Side-chain changes in a nanobody against a mite fatty acid-binding protein

The target was the fatty acid-binding protein of Lepidoglyphus destructor: MANIAGQYKLDKSENFDQFLDKLGVGFLVKTAAKTVKPTLEVAVDGDTYIFRSLSTFKNTEIKFKLGEEFEEDRADGKRVKTVIVKDGDNKFVQTQYGDKEVKVVREFKGDEVEVTASVDGVTSVRPYKRA

The starting nanobody, numbered sequentially along its chain, was: QVQLQESGGGLVQAGGSLRLSCAASGITFSTYLAAWYRQTPGKQRERIAIIGPGGKTEYVDSVKGRFTISRDDAKNTMYLQMNSLIPEDTAVYYCNLMSVDFFPANNFWGRGTQVTVSS

Co-folded model of the target and the binder:
Amino acid sequence: MANIAGQYKLDKSENFDQFLDKLGVGFLVKTAAKTVKPTLEVAVDGDTYIFRSLSTFKNTEIKFKLGEEFEEDRADGKRVKTVIVKDGDNKFVQTQYGDKEVKVVREFKGDEVEVTASVDGVTSVRPYKRA
Amino acid sequence: QVQLQESGGGLVQAGGSLRLSCAASGITFSTYLAAWYRQTPGKQRERIAIIGPGGKTEYVDSVKGRFTISRDDAKNTMYLQMNSLIPEDTAVYYCNLMSVDFFPANNFWGRGTQVTVSS
Repeated sequence: MANIAGQYKLDKSENFDQFLDKLGVGFLVKTAAKTVKPTLEVAVDGDTYIFRSLSTFKNTEIKFKLGEEFEEDRADGKRVKTVIVKDGDNKFVQTQYGDKEVKVVREFKGDEVEVTASVDGVTSVRPYKRA
Repeated sequence: QVQLQESGGGLVQAGGSLRLSCAASGITFSTYLAAWYRQTPGKQRERIAIIGPGGKTEYVDSVKGRFTISRDDAKNTMYLQMNSLIPEDTAVYYCNLMSVDFFPANNFWGRGTQVTVSS
């Protein structure tokens, strides 16, 4: 079922500064991250999920199958091993393994996806609304 | 359509200097965070220097005072001046442009240029 497919625009951002501080991204990355209103695009192709970040010149993406390890770049400048699993019907739990373990939970609620990111006890909540 | 091309790598003796360049096409270089990363065999890539649109810079401790990142917006090019090189600086050096979207992170990479510092 592709009812999560579509585009979602960032609506609100809570505690993101503290999450970024704990992750250790540095001042320049933190400052830039606070001014961006990203668009998340979700596509599903069989058992493969595609989460895209849309930009004006090149979209970037992660492509994954549930439970299968892949590598991705992280904003703190590290390349990390990542696994994404489902928790029930509407939650995707992404774990980035590395010097700091980061969890990103995406809960799809119809017209909204609530993105919760956690590192070392610090949690940020950033809901996106369907565009 | 976005292409980043590094140049200026090579073999240099300890204590020497190299200047790396990264030319960008298909993107307005001046509006992004730009960075140099390096990777030694068996280790993960690490960011060593970053420069913002306003020209502010940050460095990791291991290169601070020896390396200088800079940009020439008219030429759509970023540079890394590397002075007082030591064998531990031997690595593949990558140019990076970052859009700071999170989850997923959005990065554009060059192909890398080898720097080898002999003792």

All structures were modeled, and every statement about binding is a prediction drawn from those models rather than a measurement.

The first variant, Asp101→Phe + Ala105→Val + Asn106→Leu in CDR3, outperformed the starting design in silico. Asp101 had hydrogen-bonded to target Ser53, whereas Phe101 lay against target Val36, Ser53 and Ser55. Val105 rested on target Asp73 and Ala75, which alanine had only grazed, and Leu106 kept the contact with target Thr60. Greater nonpolar coverage probably outweighed the lost bond, and this became the working design.

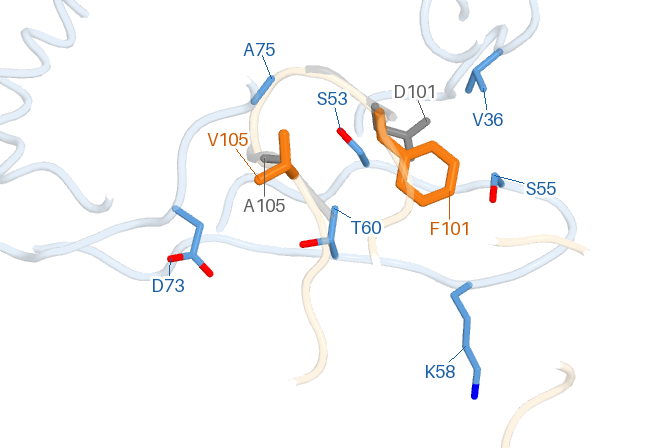
Asp101→Phe and Ala105→Val near target Val36, Ser53, Asp73 and Ala75, with old side chains gray, new ones orange and target residues blue. Here and below, any dashes link polar atoms that lie close in one sampled model; the text goes by what most predictions agree on, which may be fewer bonds.

Thr57→Ile + Pro104→Arg + Leu106→Arg underperformed badly in silico and gave no reliable complex. Thr57 in CDR2 had been peripheral, but Pro104 and Leu106 had both leaned on the target strand carrying Thr60. Two long, charged side chains may have fitted poorly there.

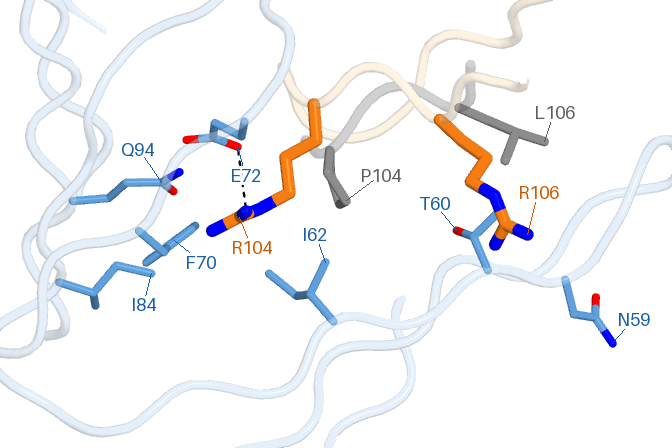
Pro104→Arg and Leu106→Arg near target Asn59, Thr60 and Ile62.

Pro104→Ser + Val105→Ile performed about as well as the working design in silico and was not kept. Serine retained target Thr60 but lost proline's contacts with Glu61 and Ile62, while isoleucine added target Arg74. Gains and losses may have canceled.

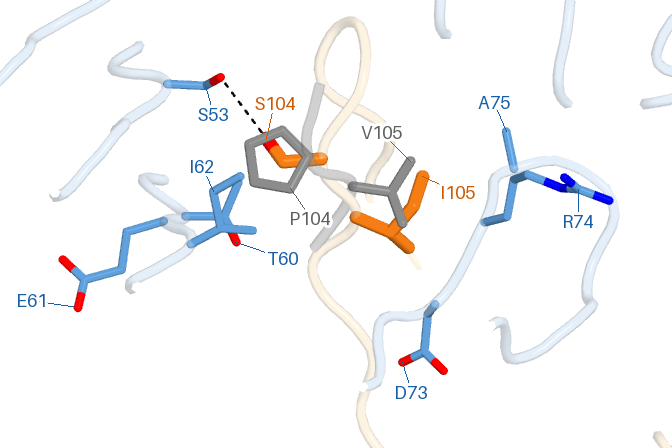
Pro104→Ser and Val105→Ile near target Thr60, Ile62, Asp73 and Arg74.

Leu33→Pro + Ile51→Leu was expected to hurt binding severely, and the model could not place the nanobody with confidence. Leu33 in CDR1 had covered Val29 and Ala32 on a target helix, while Ile51 in CDR2 only brushed target Leu28. Proline, which lacks a backbone NH, may have distorted the nanobody as well as shrinking that hydrophobic contact.

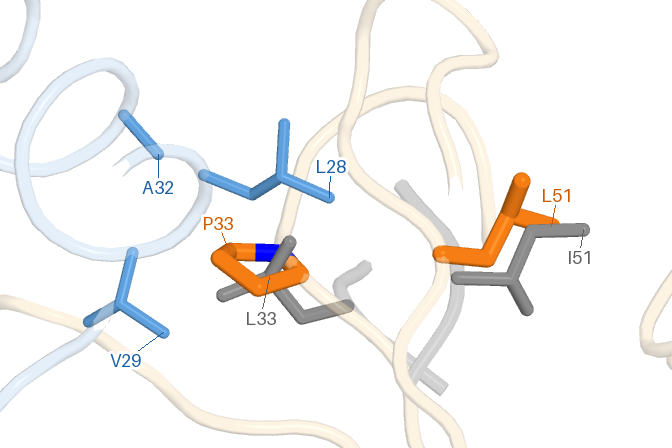
Leu33→Pro and Ile51→Leu near target Leu28, Val29 and Ala32.

Phe102→Gly + Pro104→Trp outperformed the working design by a wide margin in silico. Glycine gave up the ring's contacts with target Phe16, Leu20, Ala33 and Ala75, but formed a backbone-to-backbone hydrogen bond with Ala33. Tryptophan kept proline's partners and added target Phe51 and Ser53. Binder Thr31 and Ser99 also gained hydrogen bonds to target Lys58, suggesting that a more flexible CDR3 had settled differently. Both changes were carried forward.

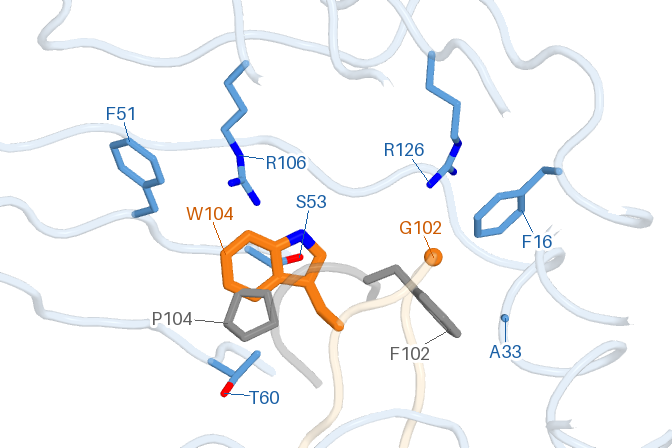
Phe102→Gly and Pro104→Trp near target Phe16, Ala33, Phe51 and Ser53.

Gly102→Phe + Phe103→Trp was expected to hurt considerably. The restored Phe102 touched target Phe16, Pro38, Arg126 and Tyr128, but the backbone bond to Ala33 disappeared. Trp103 kept only target Val104, where phenylalanine had also met Phe16 and Val115. Binder Thr31 and Ser99 lost their bonds to target Lys58, so the extra bulk may have displaced the loop.

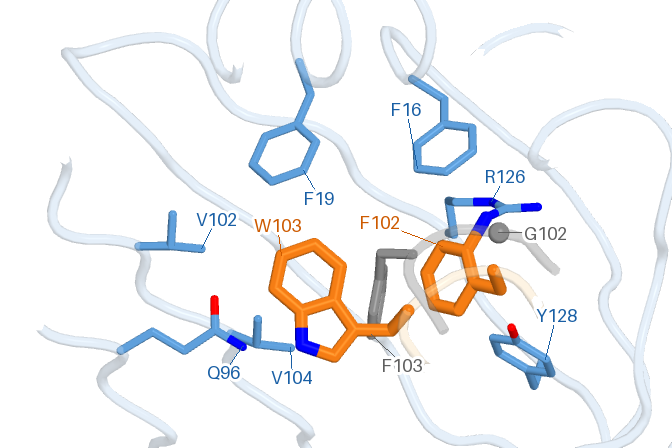
Gly102→Phe and Phe103→Trp near target Phe16, Val104, Arg126 and Tyr128.

With Thr31→Asp + Phe101→Gly + Gly102→Arg, the nanobody underperformed sharply in silico and shifted on the target. Thr31 in CDR1 had hydrogen-bonded to target Lys58, yet aspartate found no steady partner despite its complementary charge. Phe101 had by then lain against target Pro38, Lys58 and Asn59, whereas Gly101 and Arg102 merely skimmed the region around target Val36. The binder had apparently lost its hold around target Lys58.

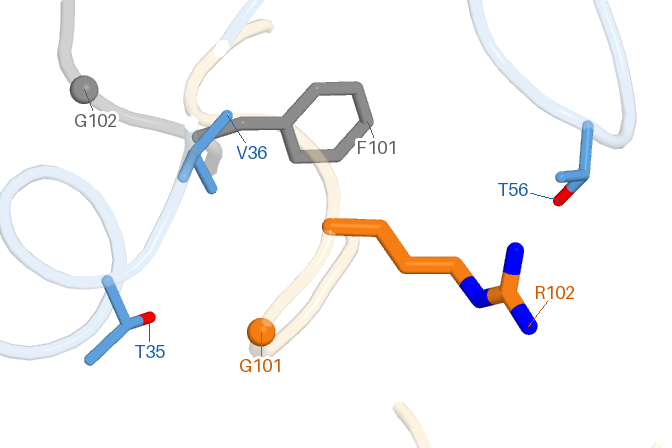
Phe101→Gly and Gly102→Arg near target Thr35, Val36 and Thr56, with the old binder laid onto the new pose.

Trp104→Asp + Asn107→Thr was expected to help. Aspartate traded tryptophan's broad contact for a hydrogen bond to target Ser53. Thr107 kept asparagine's hydrogen bond to target Asp73 and also nestled against that residue. Binder Phe101 gained target Ser53 and Leu54, perhaps using space the tryptophan had vacated, although Gly102 lost its bond to target Ala33. This variant became the working design, showing that the predictions did not require a large ring at 104.

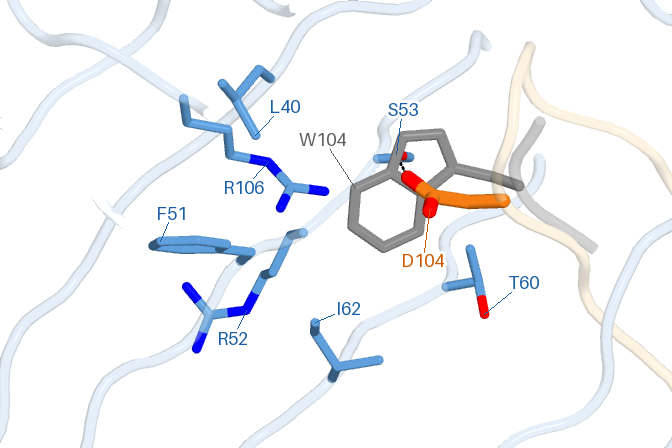
Trp104→Asp near target Phe51, Ser53, Thr60 and Ile62.

Tyr32→Trp + Glu58→Ile + Gly102→Met fell far short of the working design in silico, with no dependable binding mode. Tyr32 in CDR1 had flanked target Lys58, and Glu58 in CDR2 had hydrogen-bonded to the backbone of target Phe27 and Leu28. A carboxylate suits the exposed NH groups at the start of a helix, and isoleucine cannot accept such bonds. Methionine also added bulk where glycine had only lightly met the target. Any of the three could have been responsible.

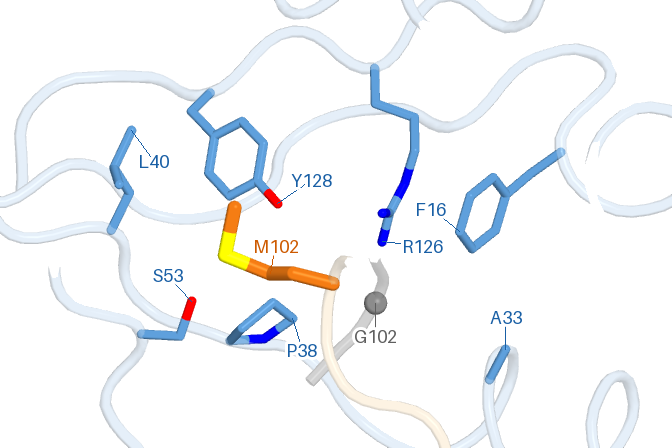
Gly102→Met near target Phe16, Ala33, Pro38 and Arg126.

Phe101→Tyr + Leu106→Tyr + Thr107→Asn underperformed in silico. Tyr101 gained a hydrogen bond to the backbone of target Lys58 but lost phenylalanine's contacts with Ser53, Leu54 and Asn59. Tyr106 reached beyond target Thr60 to Lys58, and Asn107 kept the bond to target Asp73 without threonine's close fit. Binder Thr31 lost its bonds to target Lys58, which the two tyrosines may have crowded.

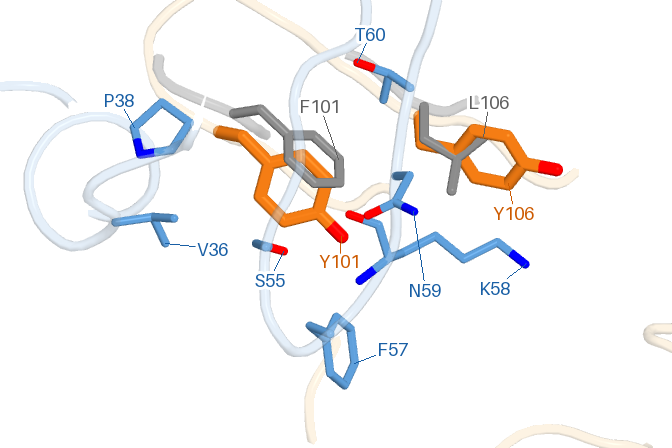
Phe101→Tyr and Leu106→Tyr near target Val36, Ser55, Lys58 and Thr60.

The next variant, Phe101→Ala + Val105→Ala, was expected to hurt substantially. Phenylalanine had spanned target Ser53 to Ser55 and Lys58 to Thr60, while alanine hardly reached target Thr56. Val105 had rested on target Asp73, Arg74 and Ala75, with a backbone hydrogen bond to Thr60, but Ala105 moved to target residues 56 to 59. Binder Thr31 and Ser99 lost their bonds to target Lys58. The two larger side chains had probably held CDR3 in place.

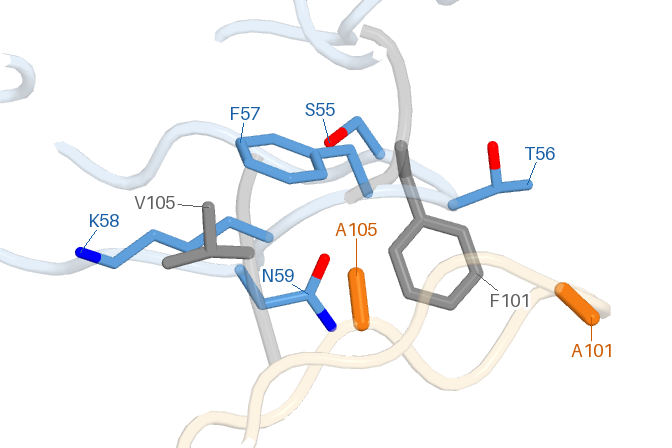
Phe101→Ala and Val105→Ala near target Thr56, Phe57, Lys58 and Asn59, with the old binder laid onto the new pose.

Leu33→Arg + Ile50→Arg + Thr107→Gln underperformed heavily in silico, leaving the binder's position uncertain. Leu33 had touched target Val29, and Ile50 in CDR2 had sat at the edge of target Leu28 and Val29. This nonpolar patch was probably a poor setting for two arginines. Glutamine also replaced the compact threonine that had fitted against target Asp73.

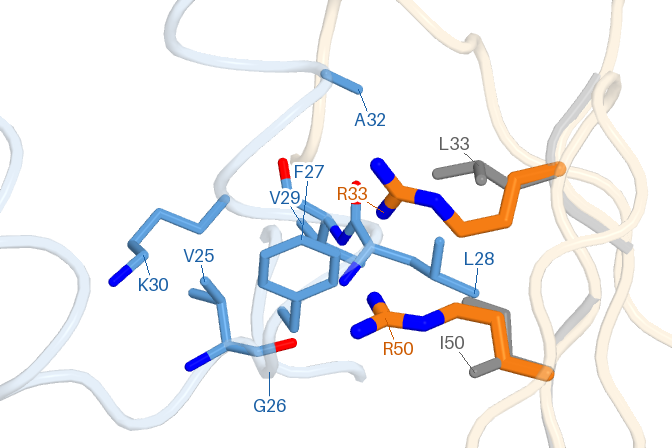
Leu33→Arg and Ile50→Arg near target Leu28, Val29 and Ala32, with the variant laid onto the earlier design's pose.

Ile50→Leu + Leu106→Met was expected to hurt greatly and yielded no trustworthy complex. Both changes preserved hydrophobic character. Ile50 had made only glancing contact with target Leu28 and Val29, and Leu106 had touched only target Thr60, so the contacts did not explain the size of the effect.

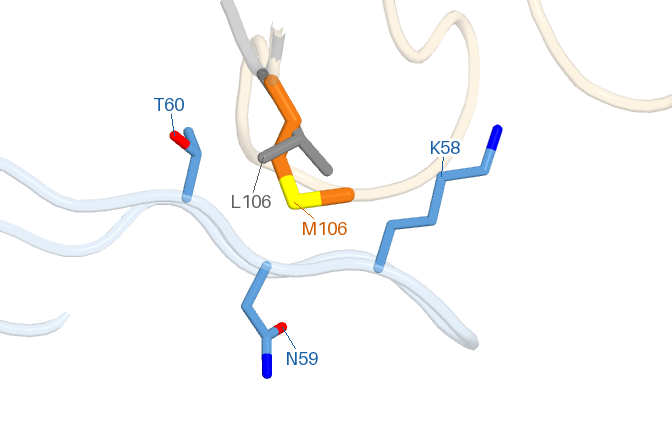
Leu106→Met near target Lys58, Asn59 and Thr60, with the variant laid onto the earlier design's pose.

In silico, Phe101→Lys + Phe103→Leu + Val105→Ala underperformed by a large margin. None of the new residues held a steady contact. The losses included Phe101's broad footprint, Val105's contacts around target Asp73, and Phe103's place against target Phe16, Phe19 and Val104. Binder Thr31 and Tyr32 also let go of target Lys58. Replacing three hydrophobic anchors at once probably unseated the loop.

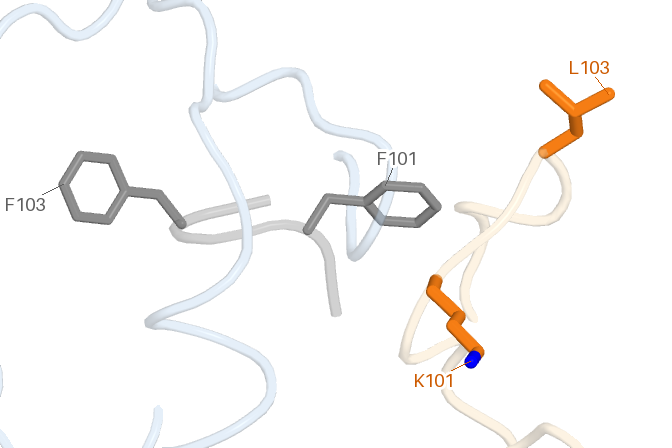
Phe101→Lys and Phe103→Leu, with the old binder laid onto the new pose and no target residue near enough to draw.

Lys56→Val + Thr107→Lys was expected to hurt markedly. Val56 in CDR2 made firmer contact with target Leu28 than lysine had. Lys107 still touched target Asp73 but lost threonine's hydrogen bond and formed no salt bridge, and binder Ser99 lost its bond to target Lys58. A short polar group may suit this site better than a long cation, particularly with target Arg74 and Lys78 nearby.

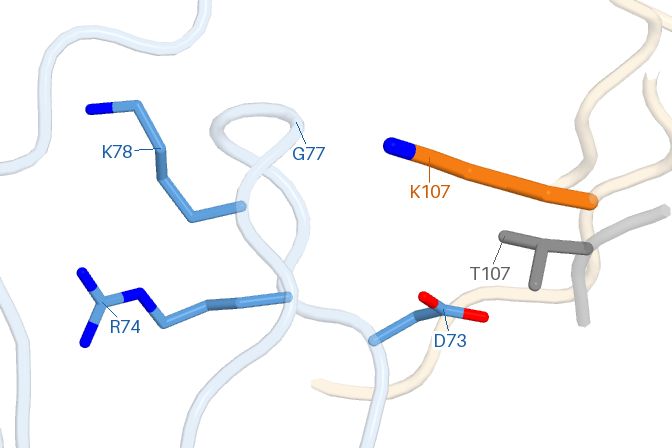
Thr107→Lys near target Asp73, Arg74, Gly77 and Lys78.

Ile50→Leu + Phe103→Tyr + Thr107→Lys greatly underperformed in silico, and no convincing arrangement emerged. Tyrosine added a hydroxyl to a ring that had sat among nonpolar target Phe16, Phe19 and Val104, and lysine again replaced the hydrogen-bonding partner of target Asp73. The changes at binder positions 50 and 107 had each appeared in another poor variant, so tyrosine could not be singled out.

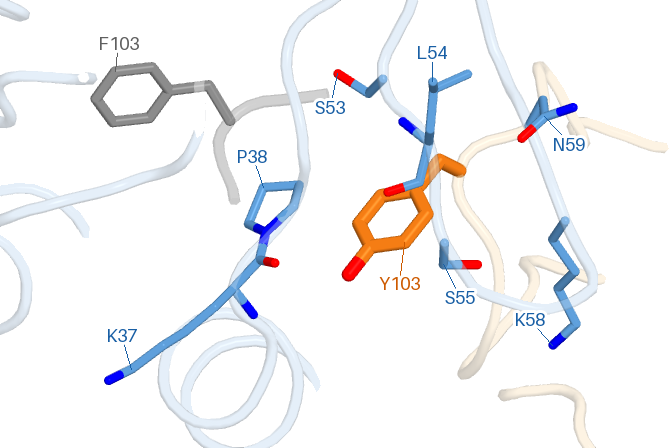
Phe103→Tyr near target Pro38, Ser53 and Lys58, with the variant laid onto the earlier design's pose.

The best design overall was the working design established by Trp104→Asp + Asn107→Thr. It far outperformed the start in silico and had a confidently modeled interface. Its accumulated changes were Asp101→Phe + Phe102→Gly + Pro104→Asp + Ala105→Val + Asn106→Leu + Asn107→Thr, all in CDR3.

Its sequence was: QVQLQESGGGLVQAGGSLRLSCAASGITFSTYLAAWYRQTPGKQRERIAIIGPGGKTEYVDSVKGRFTISRDDAKNTMYLQMNSLIPEDTAVYYCNLMSVFGFDVLTFWGRGTQVTVSS

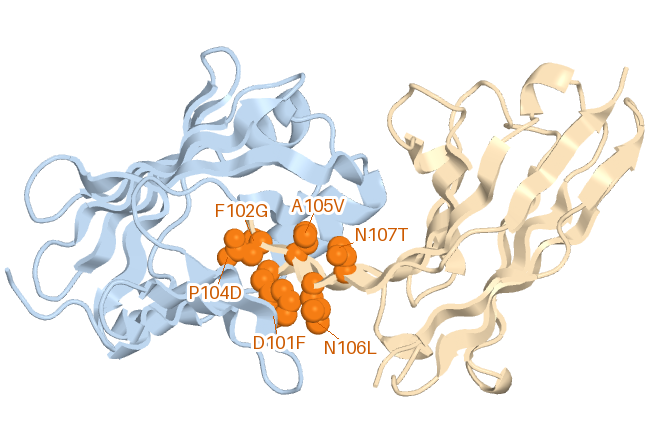
The final complex, with the target pale blue, the binder pale orange and side chains that differ from the start as orange spheres.

Because changes always came in groups, preferences at single positions remained inferences. The predictions favored a CDR3 with phenylalanine at 101 across the target's Ser53 to Thr60 segment, glycine at 102, and phenylalanine at 103 against target Phe16, Phe19 and Val104. Position 104 accepted varied side chains, with aspartate bonding to target Ser53 in the best design. A branched hydrophobic residue at 105 suited target Asp73 to Ala75, leucine at 106 suited target Thr60, and a short hydrogen-bonding residue at 107 suited target Asp73.

Beyond that stretch, the predictions favored keeping binder Thr31, Tyr32 and Ser99 around target Lys58, binder Leu33 against target Val29, and binder Glu58 at the backbone of target Phe27 and Leu28. They disfavored variants that shrank 101, restored bulk at 102, replaced Phe103 or Ile50, or introduced arginine or lysine into the interface.